# Mutating a minibinder against a PqqD family protein

The target is a PqqD family protein from Nitrogeniibacter.

Target sequence: MTDPVLASVGARAACVAIHPGRSLALSPEWQEDEPSILFDRNSGDYWVIAPTARQWIEHLMHSAHAIPAEFLIEAVPPEVRDDAETALKQLIKLDIFRDSSD

Starting binder sequence: MKVFSLKRLPNGYREMTYRDENGRVVEVYLPTKEVDELIKKFWGQPKKTLRELERMGEEALREKEAAQ

All structures and outcomes here come from computation, and none has been measured in an experiment.

## Step 1: S5V

The binder's S5 sits in its first strand and rests against target W47. One would expect the S5V variant to bind more weakly than the starting design, which we therefore keep.

Valine rests against the same tryptophan and finds no new partner. A branched, nonpolar side chain usually suits both a strand and an aromatic neighbor, so the contacts leave this loss unexplained.

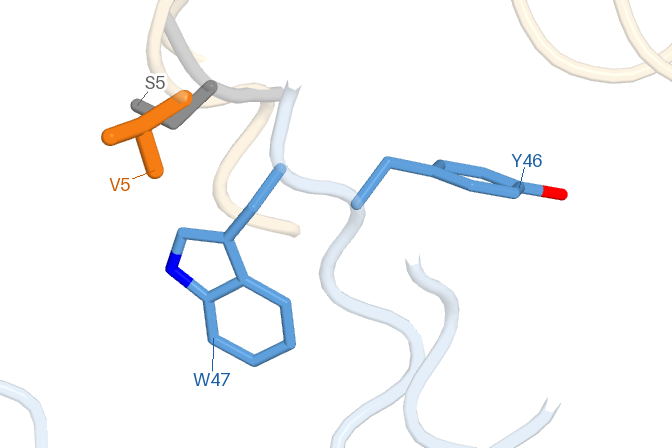
S5V near target Y46 and W47, with the old side chain in gray, the new one in orange and the target's residues in blue. Here and below, any dashes link polar atoms that lie close in one sampled model; only those that persist from model to model count as bonds in the text.

## Step 2: R14M/P46S

Binder R14, in the second strand, lies against target Y46 and hydrogen-bonds to the backbone of target G44. Binder P46, in the second helix, touches target S27 and W30. The short version for R14M/P46S: likely better binding. This becomes the best design so far.

M14 keeps the tyrosine contact, and S46 hydrogen-bonds to target S27. Binder R8 takes over the bond to the target's G44 backbone, while binder D36 gains one to target Y46. The richer polar network may explain the gain, though we cannot credit either mutation alone.

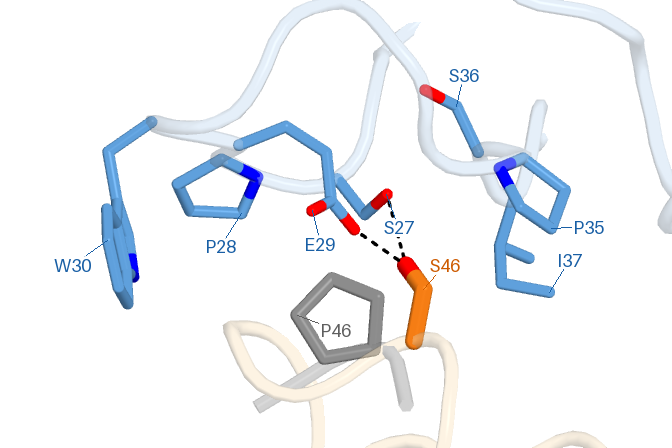
P46S beside the target's S27, W30, P35 and I37.

## Step 3: F4L/S46H

Binder F4, in the first strand, pairs backbone to backbone with target V48, and binder S46 has its hydrogen bond to target S27. My guess is that F4L/S46H greatly weakens binding, and both mutations are dropped.

The variant has no reliable predicted pose, so there are no new contacts to read. Histidine may be too bulky for serine's place, or leucine may support the strand less well.

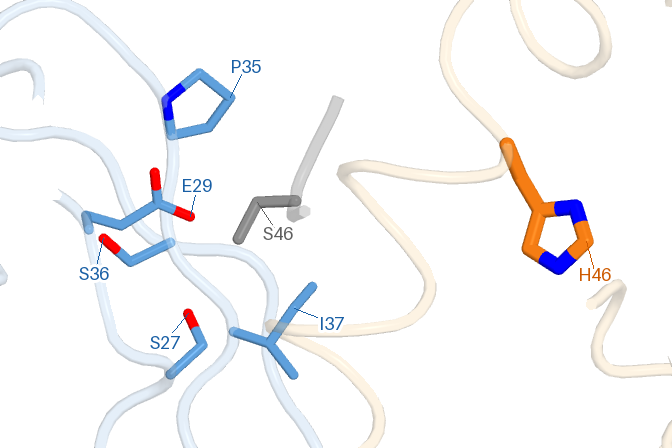
S46H overlaid on the earlier design's pose, near target S27, E29, P35 and I37.

## Step 4: L6W/L50F

Binder L6, in the first strand, holds target Y46 through both a backbone hydrogen bond and side-chain packing. Binder L50, in the second helix, nestles against target P35 and V48. The predicted binding call for L6W/L50F is a large loss, so both leucines stay.

No dependable complex emerges. Each mutation puts a large ring where a leucine already meets the target, making crowding at either site a plausible cause.

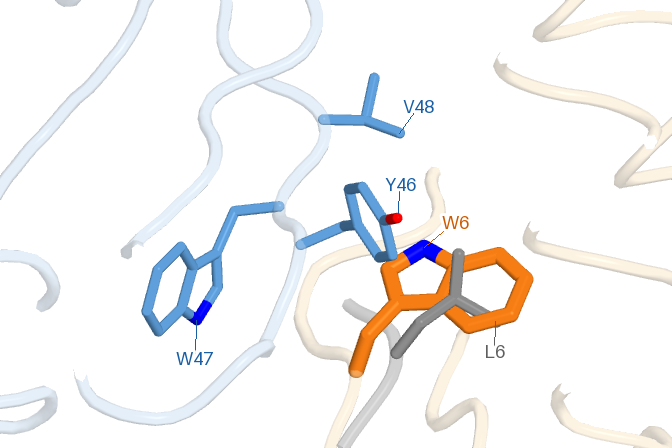
L6W overlaid on the earlier design's pose, beside target Y46, W47 and V48.

## Step 5: F4I

This step changes only binder F4, whose backbone bonds to target V48. The F4I variant's affinity is estimated to be far lower than that of the best design so far, and it is set aside.

Its placement on the target is uncertain. Isoleucine can make the same backbone bond and normally favors strands, so the old contact does not explain the result. In this sequence, the ring may help support the binder's own fold.

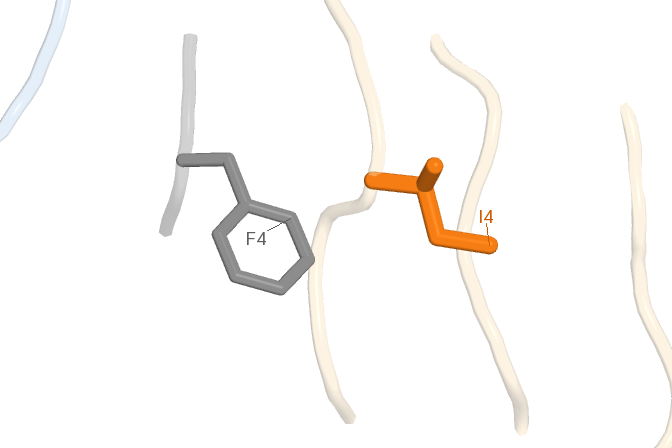
F4I overlaid on the earlier design's pose, with no target residue near enough to be drawn.

## Step 6: S5L/R8Q

Binder S5 touches target W47. Further along the strand, binder R8 lies against target G44, bonds to that residue's backbone, and uses its own backbone to bond to target D45. One would expect S5L/R8Q to bind much more weakly than the best design so far, so it is not kept.

The prediction settles on no trustworthy pose. Glutamine is shorter than arginine and uncharged, so it may fail to hold the target's backbone, although the leucine could also be responsible.

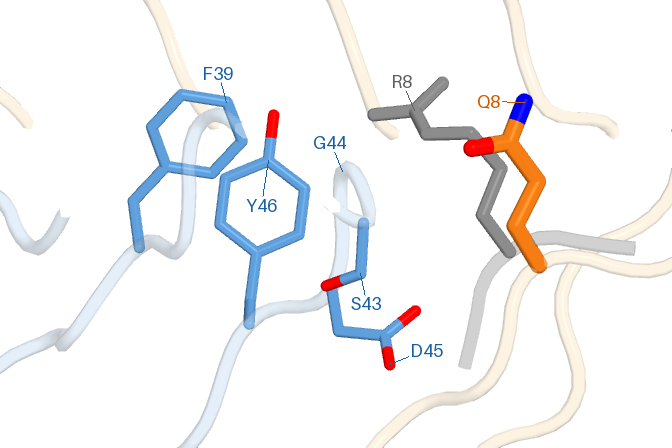
R8Q overlaid on the earlier design's pose, near target S43, G44, D45 and Y46.

## Step 7: M14S/S46P

Binder M14 leans on target Y46, while binder S46 hydrogen-bonds to target S27. The short version for M14S/S46P: likely much worse binding. Neither change is carried forward.

The binder cannot be placed with confidence. Proline gives up the serine's hydrogen bond, but the starting design docks with proline here. That casts some suspicion on S14, which is much shorter than methionine or arginine and may leave the tyrosine uncovered.

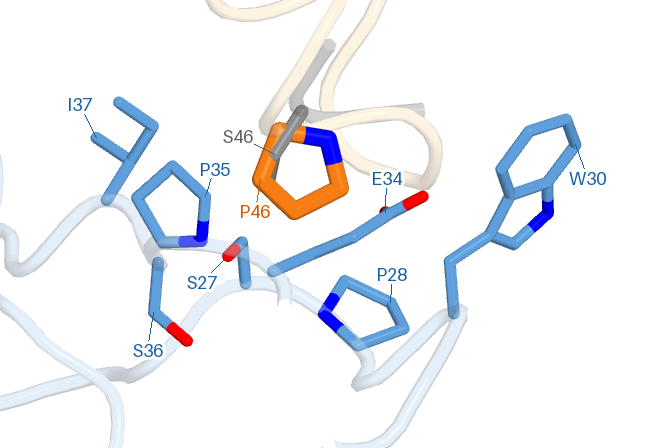
S46P beside target S27, W30, P35 and I37.

## Step 8: F4L/I39L

Binder F4 pairs with target V48, and binder I39, in the first helix, presses on target Y46. My guess is that F4L/I39L sharply weakens binding, so the best design so far stands.

The modelled arrangement is too uncertain to interpret. F4L also appears in step 3 and may be the common cause, but leucine's different branching at position 39 could disturb the fit against the tyrosine.

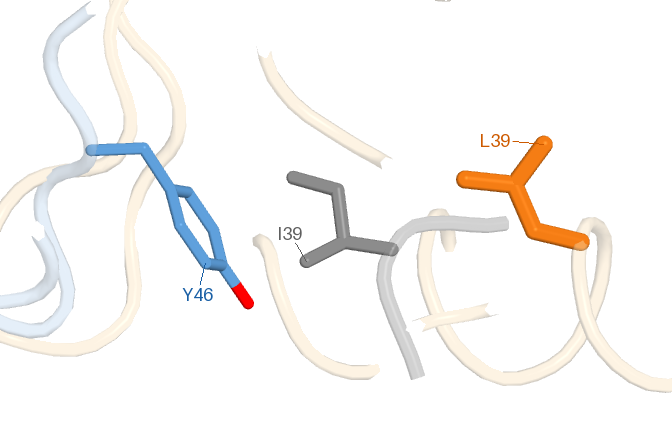
I39L overlaid on the earlier design's pose, next to target Y46.

## Step 9: W43L

Binder W43, in the loop between the helices, spreads across target L26, S27, P28 and I37. The computed binding call for W43L is a large loss, and the tryptophan stays.

No convincing pose is found. Since this mutation comes alone, it points directly at position 43. Leucine is hydrophobic too, but probably cannot span the patch that the broad, flat indole ring covers.

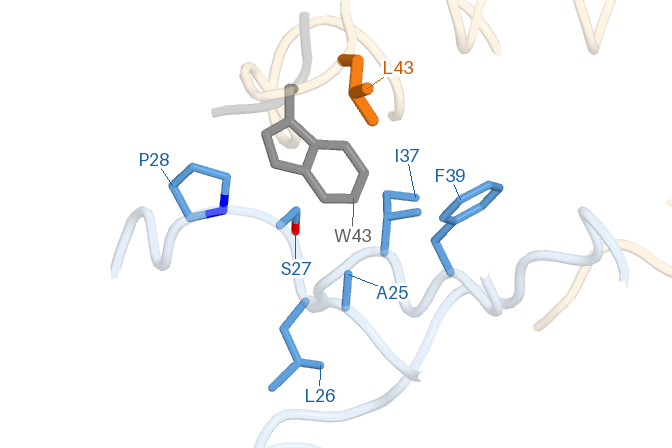
W43L facing target L26, S27, P28 and I37.

## Step 10: L50V

Binder L50 sits against target P35 and V48. The L50V variant's affinity is estimated to be higher than that of the best design so far, which it now replaces.

Valine keeps both partners, and binder V35 now reaches target Y46. A smaller side chain may let the binder's helices settle more closely onto the target. That would fit step 4, where the larger phenylalanine is part of a poorly faring pair.

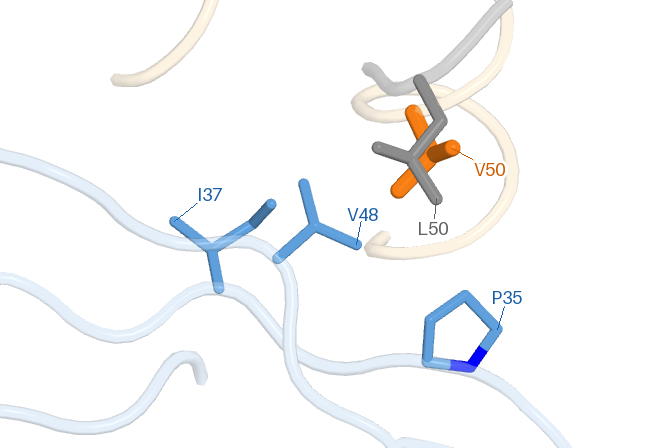
L50V among target P35, I37 and V48.

## Step 11: D36N

Binder D36, in the first helix, hydrogen-bonds to target Y46. One would expect D36N to bind far more weakly than the best design so far, so we retain the aspartate.

Asparagine still bonds to the tyrosine, but binder R8 loses its bond to the backbone of target G44. Aspartate's negative charge may help position that arginine. A mutation can preserve its own contact and still disrupt another.

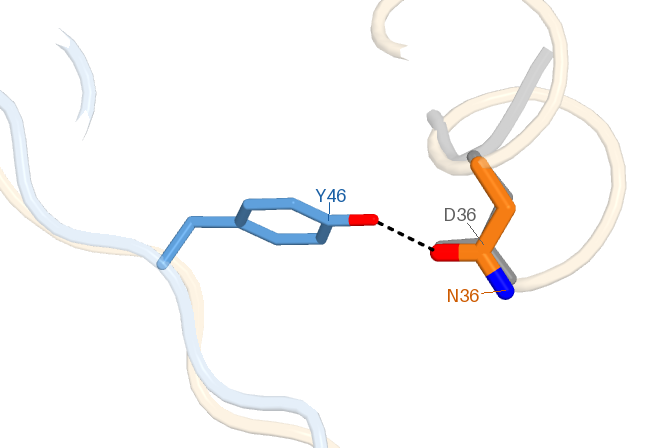
D36N next to target Y46.

## Step 12: L6M

Binder L6 meets target Y46 with both its backbone and its side chain. The short version for L6M: likely worse binding. Leucine remains.

Methionine keeps both interactions, so the contacts offer no clear explanation. Its flexible, unbranched chain may fit less snugly or cost more to hold still.

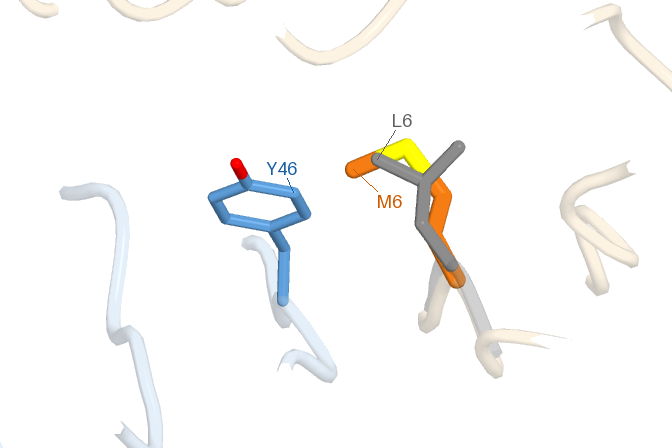
L6M against target Y46.

## Step 13: R8Y/D36P

Binder R8 engages target G44 and D45, and binder D36 bonds to target Y46. My guess is that R8Y/D36P severely weakens binding, and the pair is discarded.

There is no credible pose to inspect. Tyrosine lacks arginine's charge and flexibility, while proline removes the carboxylate and tends to distort a helix. Either could dismantle the polar network.

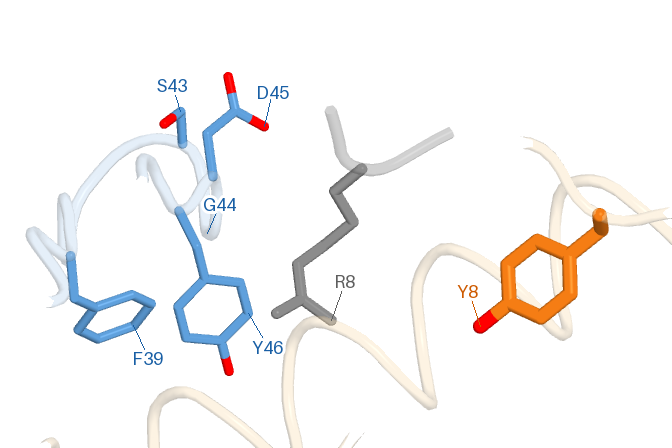
R8Y overlaid on the earlier design's pose, near target F39, G44, D45 and Y46.

## Step 14: K2A/S5V

Binder K2, in the N-terminal loop, has no lasting contact with the target, and binder S5 touches target W47. The predicted binding call for K2A/S5V is a gain, making this the best design so far.

A2 just grazes target V48, and V5 now reaches target L94 as well as W47. Binder M1 settles against target A87, and binder K47 forms a salt bridge with target E34.

Recall that S5V alone is a predicted loss in step 1. Removing the lysine may let the strand lie closer, giving valine more nonpolar surface to meet, but the mutations kept in between could also matter.

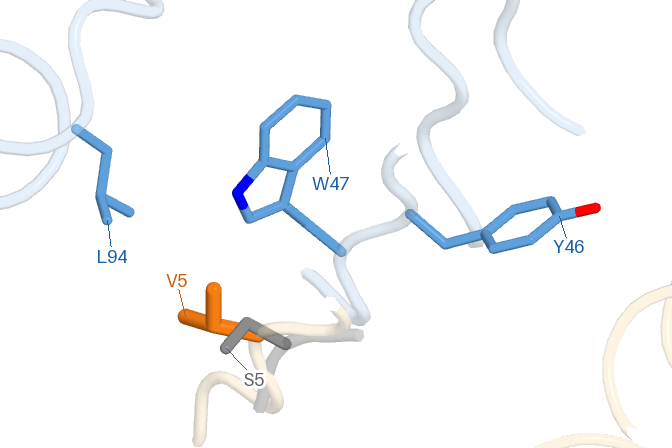
S5V with target Y46, W47 and L94.

## Step 15: V3T/F4I

Binder V3, in the first strand, only brushes target V48, while binder F4 now both pairs with that residue's backbone and packs against it. The V3T/F4I variant's affinity is estimated to be higher than that of the best design so far, and both mutations are kept.

T3 adds a backbone hydrogen bond to target V48, and I4 preserves the phenylalanine's interactions. Binder A2 moves against target W47, although the salt bridge from binder K47 to target E34 is lost.

More extensive strand pairing probably outweighs that loss. Since F4I alone fares very poorly in step 5, its effect seems to depend on T3, on the intervening mutations, or on both.

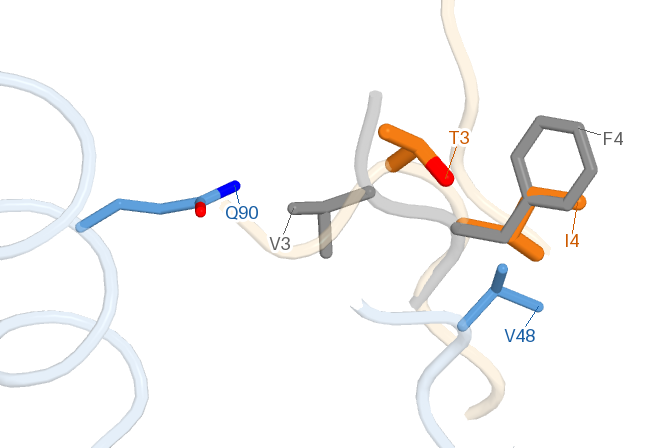
V3T and F4I near target V48 and Q90.

## Step 16: L6M/G44D

Binder L6 pairs with and lies against target Y46. The binder's own G44, in the loop between its helices, makes a backbone hydrogen bond to target W30. One would expect L6M/G44D to bind much more weakly than the best design so far, which stays unchanged.

The binding mode is left unresolved. L6M alone has a milder effect in step 12, so G44D may add to the damage, perhaps because the loop needs a backbone shape that glycine adopts most easily.

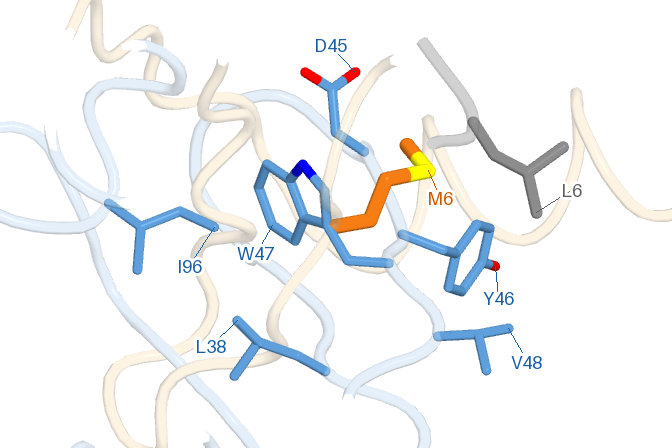
L6M overlaid on the earlier design's pose, near target D45, Y46, W47 and V48.

## Step 17: L6Y/D36G

Binder L6 and D36 both contact target Y46, the first through backbone pairing and packing, the second through a hydrogen bond. The short version for L6Y/D36G: likely far worse binding. Both mutations are left behind.

The variant yields no reliable complex. A ring at position 6 may crowd the target's tyrosine, while glycine removes the carboxylate and can loosen the helix. Their effects cannot be separated here.

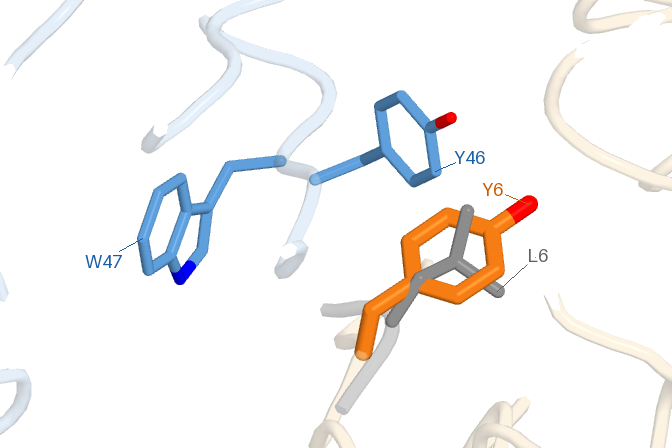
L6Y overlaid on the earlier design's pose, beside target Y46 and W47.

## The resulting design

The best design overall comes from step 15 and carries K2A/V3T/F4I/S5V/R14M/P46S/L50V. It is predicted to bind far better than the starting design, with a confidently modelled interface.

Final binder sequence: MATIVLKRLPNGYMEMTYRDENGRVVEVYLPTKEVDELIKKFWGQSKKTVRELERMGEEALREKEAAQ

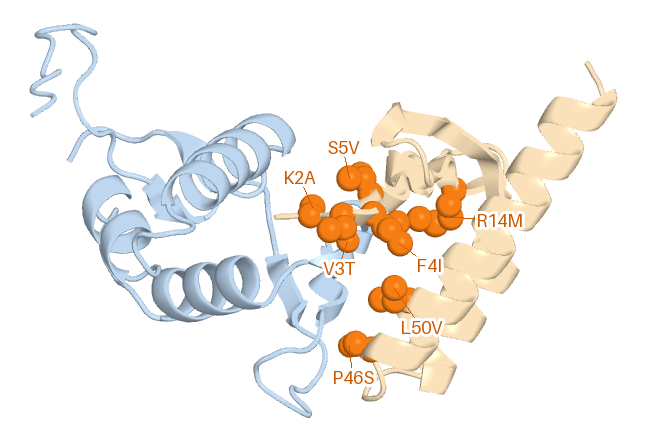
The whole final complex, with the target in pale blue, the binder in pale orange and the side chains that differ from the start as orange spheres.

## What this target wants from a binder

The predictions favor a binder strand that pairs with the target's strand at Y46 and V48, using the backbones of binder T3, I4 and L6. The N-terminus extends this contact: binder M1 bonds to target A50 and rests on T86 and A87, while the small binder A2 meets target W47 and Q90. Branched side chains suit binder positions 3 to 5, with V5 covering target W47 and L94, but I4 and V5 succeed only in combination with other changes.

Around target Y46, the predictions favor nonpolar packing from binder L6, M14, V35 and I39, together with an acidic D36. That aspartate appears to support binder R8 as it bonds to the backbone of target G44.

The target's L26, S27, P28 and I37 are best covered by a broad aromatic side chain, binder W43. Nearby, the favored design has glycine at binder position 44 bonding to target W30, a small polar serine at 46 bonding to target S27, and a compact valine at 50 against target P35 and V48.

The clearest things to avoid are shrinking binder W43 to leucine, neutralizing binder D36 and exchanging binder L6 for methionine. Replacing binder R8 or G44, shortening M14, and adding rings at binder positions 6 or 50 also look unfavorable, although those changes are tested only in pairs.